# A helical minibinder on a DUF167 domain

The starting design was a 70-residue minibinder that laid two helices against a DUF167 domain-containing protein from Nitrogeniibacter aestuarii. Nothing was tested at the bench: all structures and effects on binding are a model's predictions.

Target sequence: MQVSADEVVLRLHIQPGAKTSGFAGRHGDAMKLRLAAPPVDGKANKALLAYLADFCGLPKSRVELVSGHTSRAKRVRLSGLSVSGLERLKDLD

Starting binder: QSLRDMVYEAALREIRRLSELRARIRREPARGEEERRRRERILREIERLAVSYKRMASRMAAERRARARQ

Structure prediction before any mutation:
Amino acid sequence: MQVSADEVVLRLHIQPGAKTSGFAGRHGDAMKLRLAAPPVDGKANKALLAYLADFCGLPKSRVELVSGHTSRAKRVRLSGLSVSGLERLKDLD
Amino acid sequence: QSLRDMVYEAALREIRRLSELRARIRREPARGEEERRRRERILREIERLAVSYKRMASRMAAERRARARQ
Repeated sequence: MQVSADEVVLRLHIQPGAKTSGFAGRHGDAMKLRLAAPPVDGKANKALLAYLADFCGLPKSRVELVSGHTSRAKRVRLSGLSVSGLERLKDLD
Repeated sequence: QSLRDMVYEAALREIRRLSELRARIRREPARGEEERRRRERILREIERLAVSYKRMASRMAAERRARARQ
């Protein structure tokens, strides 16, 4: 068994078509995220990963969509989060 | 697993990773003054990062204890 030391997997509920991107509380066990992107899967997914990279202070290569490519319910892997990135995530909950 | 729990565990993993890295660097013999100075700089940076994660983990542990009392 290999331990993934500094990865966090976010469970998200995505609401595309918003005026501005931002977290909007919980949606069940997931975090709700409004996304300023058209409701077109390729564009929405690209915008999502870019938003999370900026939010967490990570390069895009450390932000990966794990599941939910055609669903509003998505799982995103974040690798190599700093203290400030972890703090920002903690403050969402 | 909640987001707070995931963040807490990630901080603990990073603390352990930095501790292991520090130990690995200290096991390697230093040859010459230049290498010794370079290693000192690296060890100082490792300690700085570890303190940051430890402070975060300590705050989160205190928050969890306070919630459990309510």

From the binder's first helix, L3, V7 and A10 rested on a greasy target patch formed by L86, L89, L92 and the K90 side chain, while R4 and R13 hydrogen-bonded to target D93 and E7. From the second, Y53, M56 and M60 lined the target's C-terminal helix, and R59 made a salt bridge with its E87.

Each variant was built from the best design so far, called the parent. Swaps always name binder residues.

## The helix pair and its rim

The first swap, I42K, changed a second-helix residue with no lasting hold on the target. The prediction was a probable improvement, and the variant became the parent. The lysine made no steady contact either, so the interface does not explain the gain.

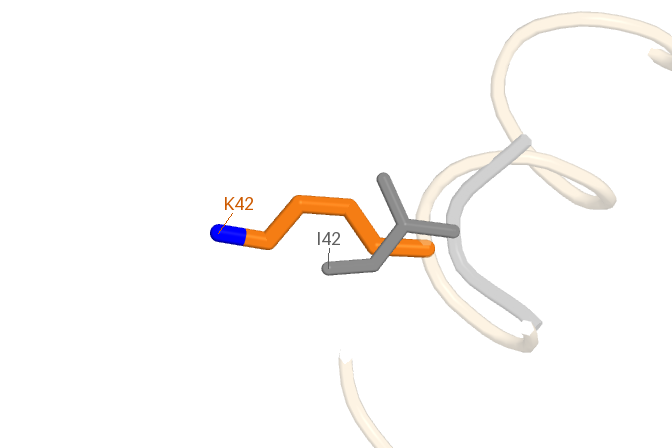
I42K, with no target residue near enough to draw; close-ups show old side chains in gray, new ones in orange and target residues in blue. Throughout, dashed lines are the polar contacts of just the one model drawn; the description keeps to bonds found in a majority of the models.

Next came L3V, R4K, V7L and M56P. The first three positions covered the target's L86, L89, K90, L92 and D93, while M56 lay against its L86 and E87. The model suggested far looser binding and could not place the binder with confidence. Proline disrupts helices and is a natural suspect, but none of the four swaps was tested alone.

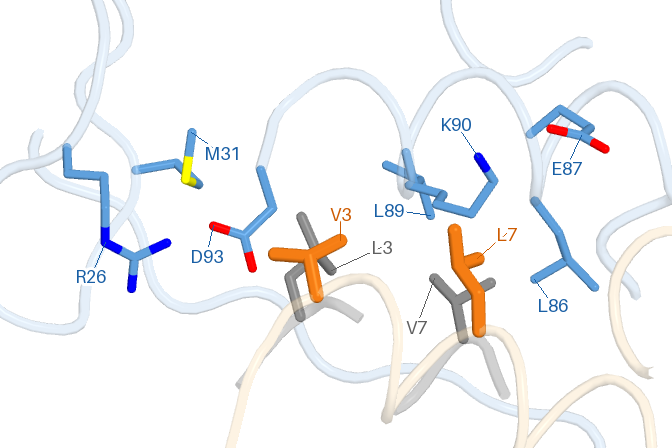
L3V and V7L overlaid on the parent's pose, near target M31, L86, L89, K90 and D93.

Another variant combined L3M, E14V, E28R and Y53H. L3 had leaned on target L89, L92 and D93, E14 had grazed D6, and E28 sat in a loop without a partner. Y53 had covered target S82, V83 and L86 and hydrogen-bonded to the L81 backbone.

This was predicted to be the stronger binder, and all four swaps were kept. The new methionine reached target L10 and M31 while retaining L89 and D93. V14 settled against target D6, H53 held only V83, and R28 stayed unengaged. Binder L18 also picked up target V3, and K42 and I46 met target M1, although R13 lost hold of A5. Methionine's flexible reach and the removal of an acid beside D6 may both have helped.

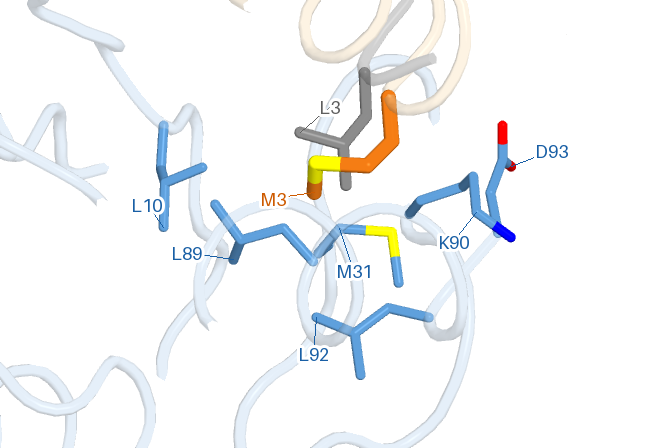
L3M among target L10, M31, L89, K90, L92 and D93.

## Along the target's N-terminal stretch

R17A shortened a first-helix arginine that brushed target S4, A5 and D6. The computed result was a probable impairment, so the parent stood. Alanine only skimmed target V3, and binder M6 and L56's predecessor, M56, slipped off target V8 and V83 respectively. The binder may have shifted slightly, though such light contacts at 17 explain little.

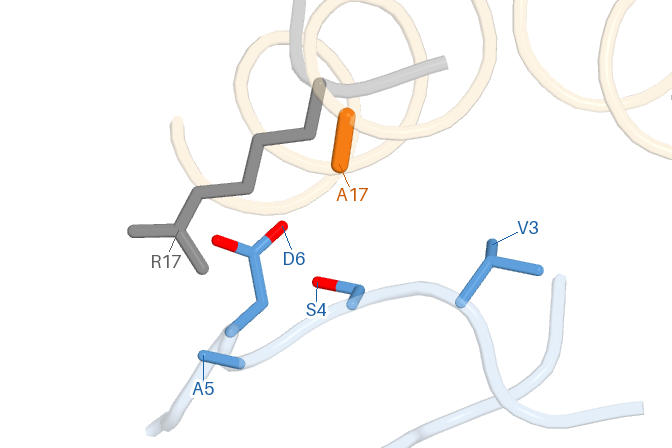
R17A beside target V3, S4, A5 and D6.

M6E replaced the methionine resting on target V8, a strand residue. The modeled complex pointed to much looser binding. Glutamate hardly reached target V8 and V9, and since this swap came alone, the likely lesson is that this spot favors a nonpolar partner over a charge.

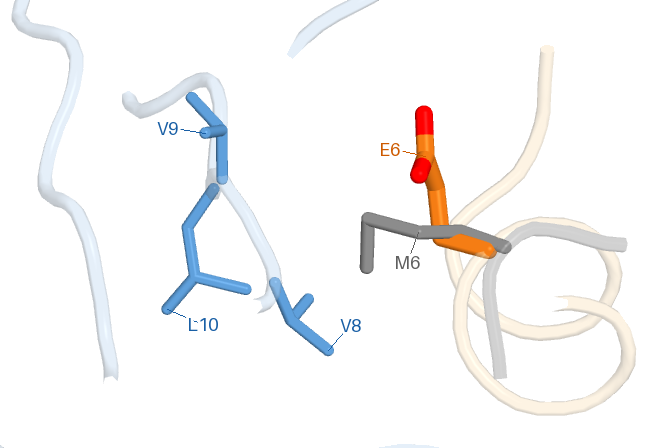
M6E next to target V8, V9 and L10.

M3N and L21F came together. Binder M3 had nestled among target L10, M31, L89 and D93, while L21 just reached M1. The variant was predicted to be far weaker. Asparagine kept target L10 and hydrogen-bonded to the R11 backbone, but gave up the other three contacts. F21 gained target M1 and V3, while binder K42 and M56 lost M1 and V83. Binder R4 and R59 also ended up near like charges, target R26 and K90. A short polar residue probably fills the methionine's niche poorly, though F21 may share the blame.

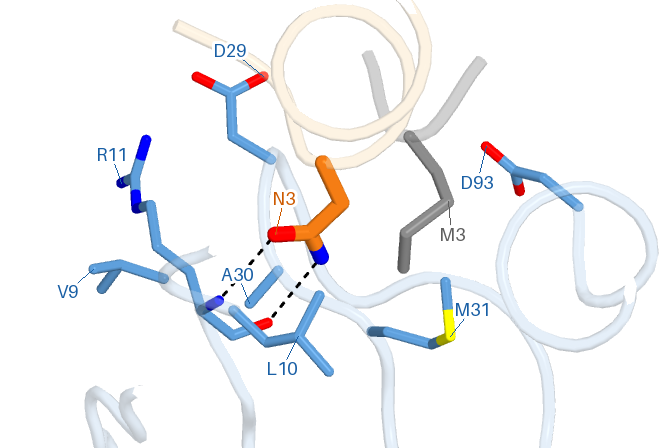
M3N with target L10, R11, M31 and D93.

I46W enlarged a second-helix residue that lay against target M1. The forecast was a probable wash, and isoleucine stayed. Tryptophan merely grazed target V3, and neither it nor binder K42 held M1, suggesting some slack around the target's terminus.

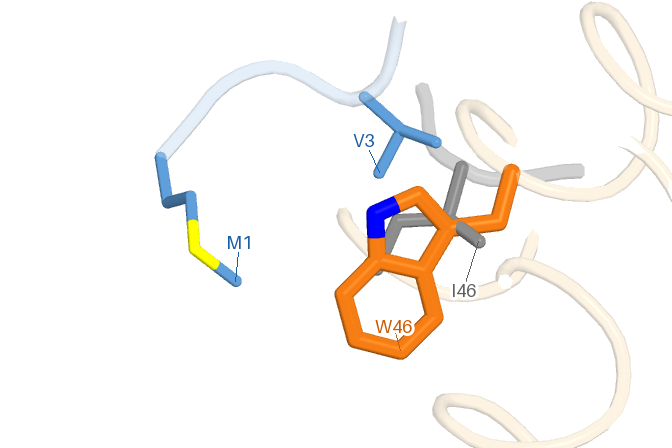
I46W near target M1 and V3.

A11V and R17L altered two light contacts, A11 with target L86 and R17 with target S4 through D6. Modeling suggested that the pair greatly loosened binding, leaving no reliable placement. Valine is a poorer helix former than alanine and might crowd its neighbors, but its effect cannot be separated from the leucine's.

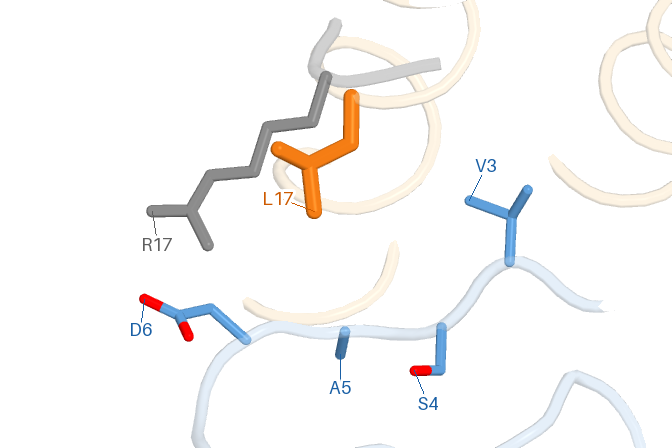
R17L alongside target V3, S4, A5 and D6.

## Across the shared face of the helices

R4N, M6W, V7A and H53W spanned both helices. R4 had hydrogen-bonded to target D93, M6 had covered V8, V7 had sat on L86, L89 and K90, and H53 had touched V83. The variant was computed to be much the weaker binder, with no convincing docked arrangement. Shrinking V7 while adding two bulky rings plausibly spoiled the fit.

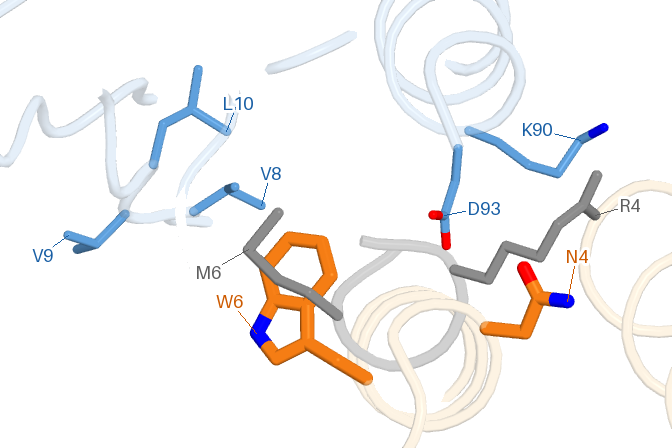
M6W and R4N superimposed on the parent's pose, by target V8, V9, L10, K90 and D93.

L49F put a ring on the second helix where leucine had faintly touched target V3. A large impairment was predicted. Yet phenylalanine packed against target M1 and V3, and binder R13 gained packing on D6. These contacts do not explain the loss, and they show that touching more of the target need not improve a design.

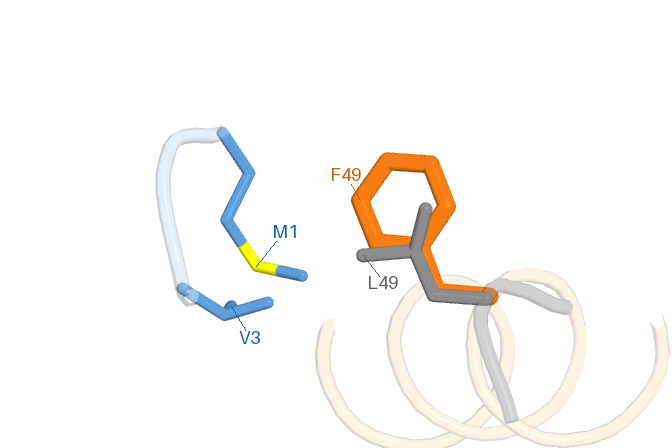
L49F against target M1 and V3.

The next variant carried R4G, R13Q, K42R and E45R. R4 had held target D93, while K42 and E45 flanked target M1. R13 had formed a salt bridge with target D6 and a hydrogen bond to the E7 backbone. The model indicated far looser binding and found no dependable pose. Glutamine cannot make that salt bridge and glycine tends to destabilize helices, so either could have contributed.

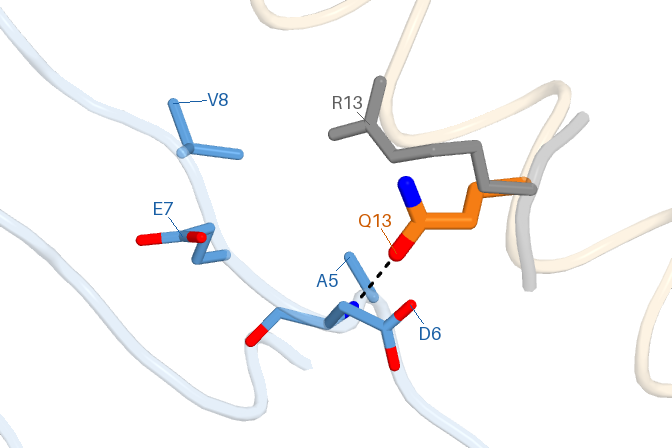
R13Q near target A5, D6, E7 and V8.

## Charges and packing around D6 and E87

R13K and R59N changed two salt-bridging arginines, the partners of target D6 and E87 respectively. The variant was predicted to be the weaker binder. Lysine scarcely touched D6 and lost the E7 backbone bond, while asparagine had no steady partner. Binder L21 gained target M1, but losing both bridges probably outweighed that. Keeping a positive charge at 13 did not preserve arginine's contacts.

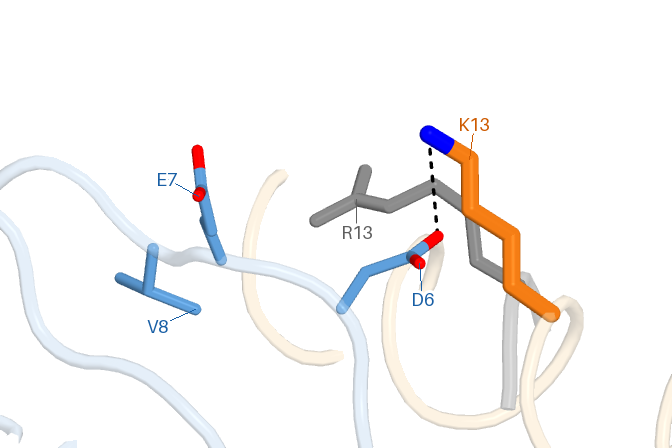
R13K beside target D6, E7 and V8.

A10L, R55E, M56L and A61E followed. A10 had only grazed target D6, V8 and L86, M56 had packed on target V83, L86 and E87, and R55 and A61 lacked steady contacts. The computed verdict was a probable improvement, making this the new parent. Leucine at 10 now pressed against all three of its neighbors, L56 kept the methionine's partners, and both glutamates remained unengaged. Filling the gap above the alanine is the most visible explanation, although no variant isolated it.

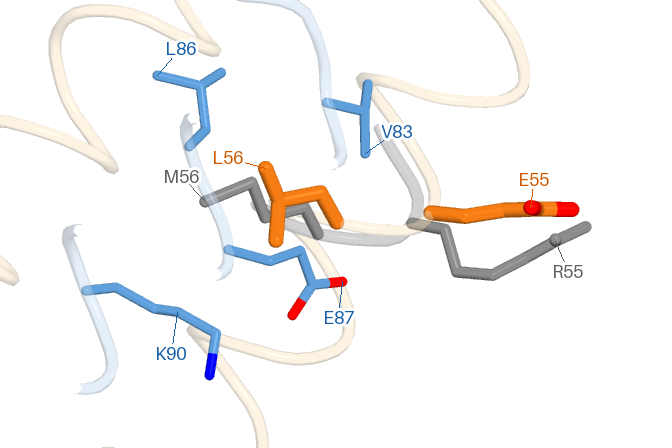
M56L and R55E near target V83, L86, E87 and K90.

L10D, S19A, E45V and S52E were then tried together. Binder L10 had bridged target D6, V8 and L86, and E45 had packed on target M1 and hydrogen-bonded to its backbone. S52 had brushed target V83, and S19 had no regular contact. The model suggested drastically looser binding, with no trustworthy pose. Aspartate at 10 would face two greasy side chains and another acid, making it the likeliest culprit.

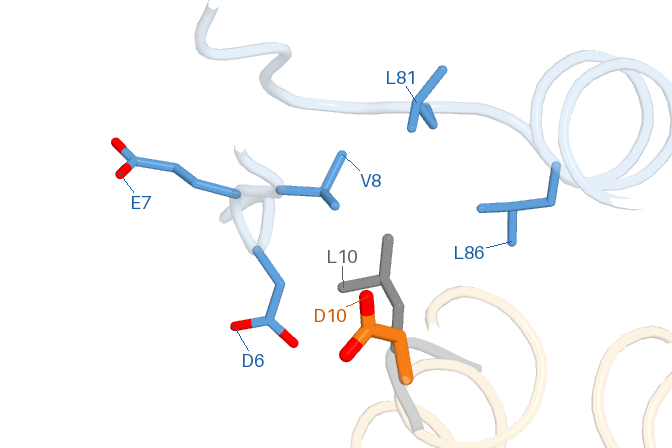
L10D placed on the parent's pose, among target D6, E7, V8, L81 and L86.

S2T and R13E changed a serine lightly touching target D93 and the arginine that held target D6 and E7. This variant was expected to be far weaker, and its placement was uncertain. Reversing the charge probably turned attraction to D6 into repulsion. That fits the other replacements of R13, though each came with additional swaps.

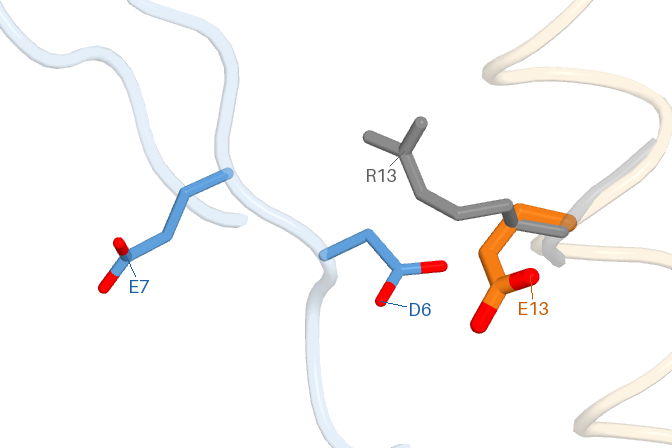
R13E mapped onto the parent's pose, facing target D6 and E7.

R17A returned, paired with S52E. In this parent, R17 hydrogen-bonded to target S4 and S52 lightly touched target V83. The prediction was a probable improvement, and both swaps were kept. A17 skimmed target V3 and A5, and E52 still only brushed V83. Binder R4 was no longer close to the like charge of target K90, which may have helped, while E45 lost its bond to the M1 backbone. Since R17A alone had hurt an earlier parent, the difference could lie in E52 or the changed background.

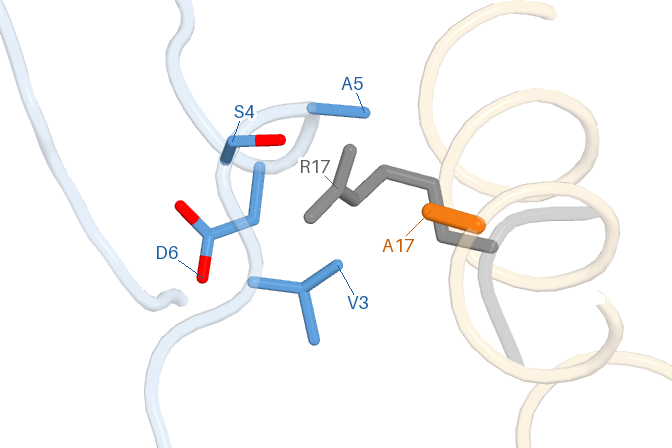
R17A next to target V3, S4, A5 and D6.

## The whole interface

That last variant was the best overall, with a confidently modeled interface and far better predicted binding than the start. It carried L3M, A10L, E14V, R17A, E28R, I42K, S52E, Y53H, R55E, M56L and A61E.

Final binder: QSMRDMVYELALRVIRALSELRARIRRRPARGEEERRRRERKLREIERLAVEHKELASRMEAERRARARQ

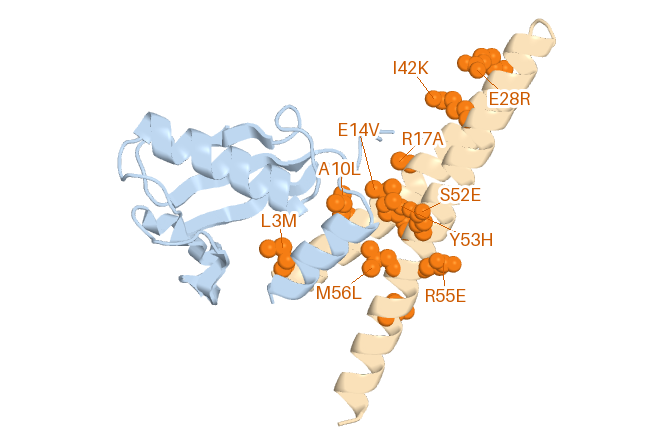
The final complex, with the target in pale blue, the binder in pale orange and side chains that differ from the start as orange spheres.

The predictions favor a nonpolar stripe along the binder's first helix: methionine at 3 reaching target L10, M31 and L89, methionine at 6 on V8, valine at 7 on L86, L89 and K90, and leucine at 10 beside D6 and V8. On the second helix, they favor H53, L56 and M60 covering target V83, L86, E87 and K90, with moderately sized side chains at 46 and 49 near target M1.

Around this core, the favored design kept polar anchors. Binder R13 held the target's E7 backbone near D6, R59 paired with E87, E63 paired with K90, and the binder's N-terminal residues hydrogen-bonded to D93.

The clearest predicted things to avoid are an acid at binder position 6 and phenylalanine at 49. Combined swaps also argue, less directly, against polar residues at 3 or 10, replacing R13, and proline or glycine within the helices.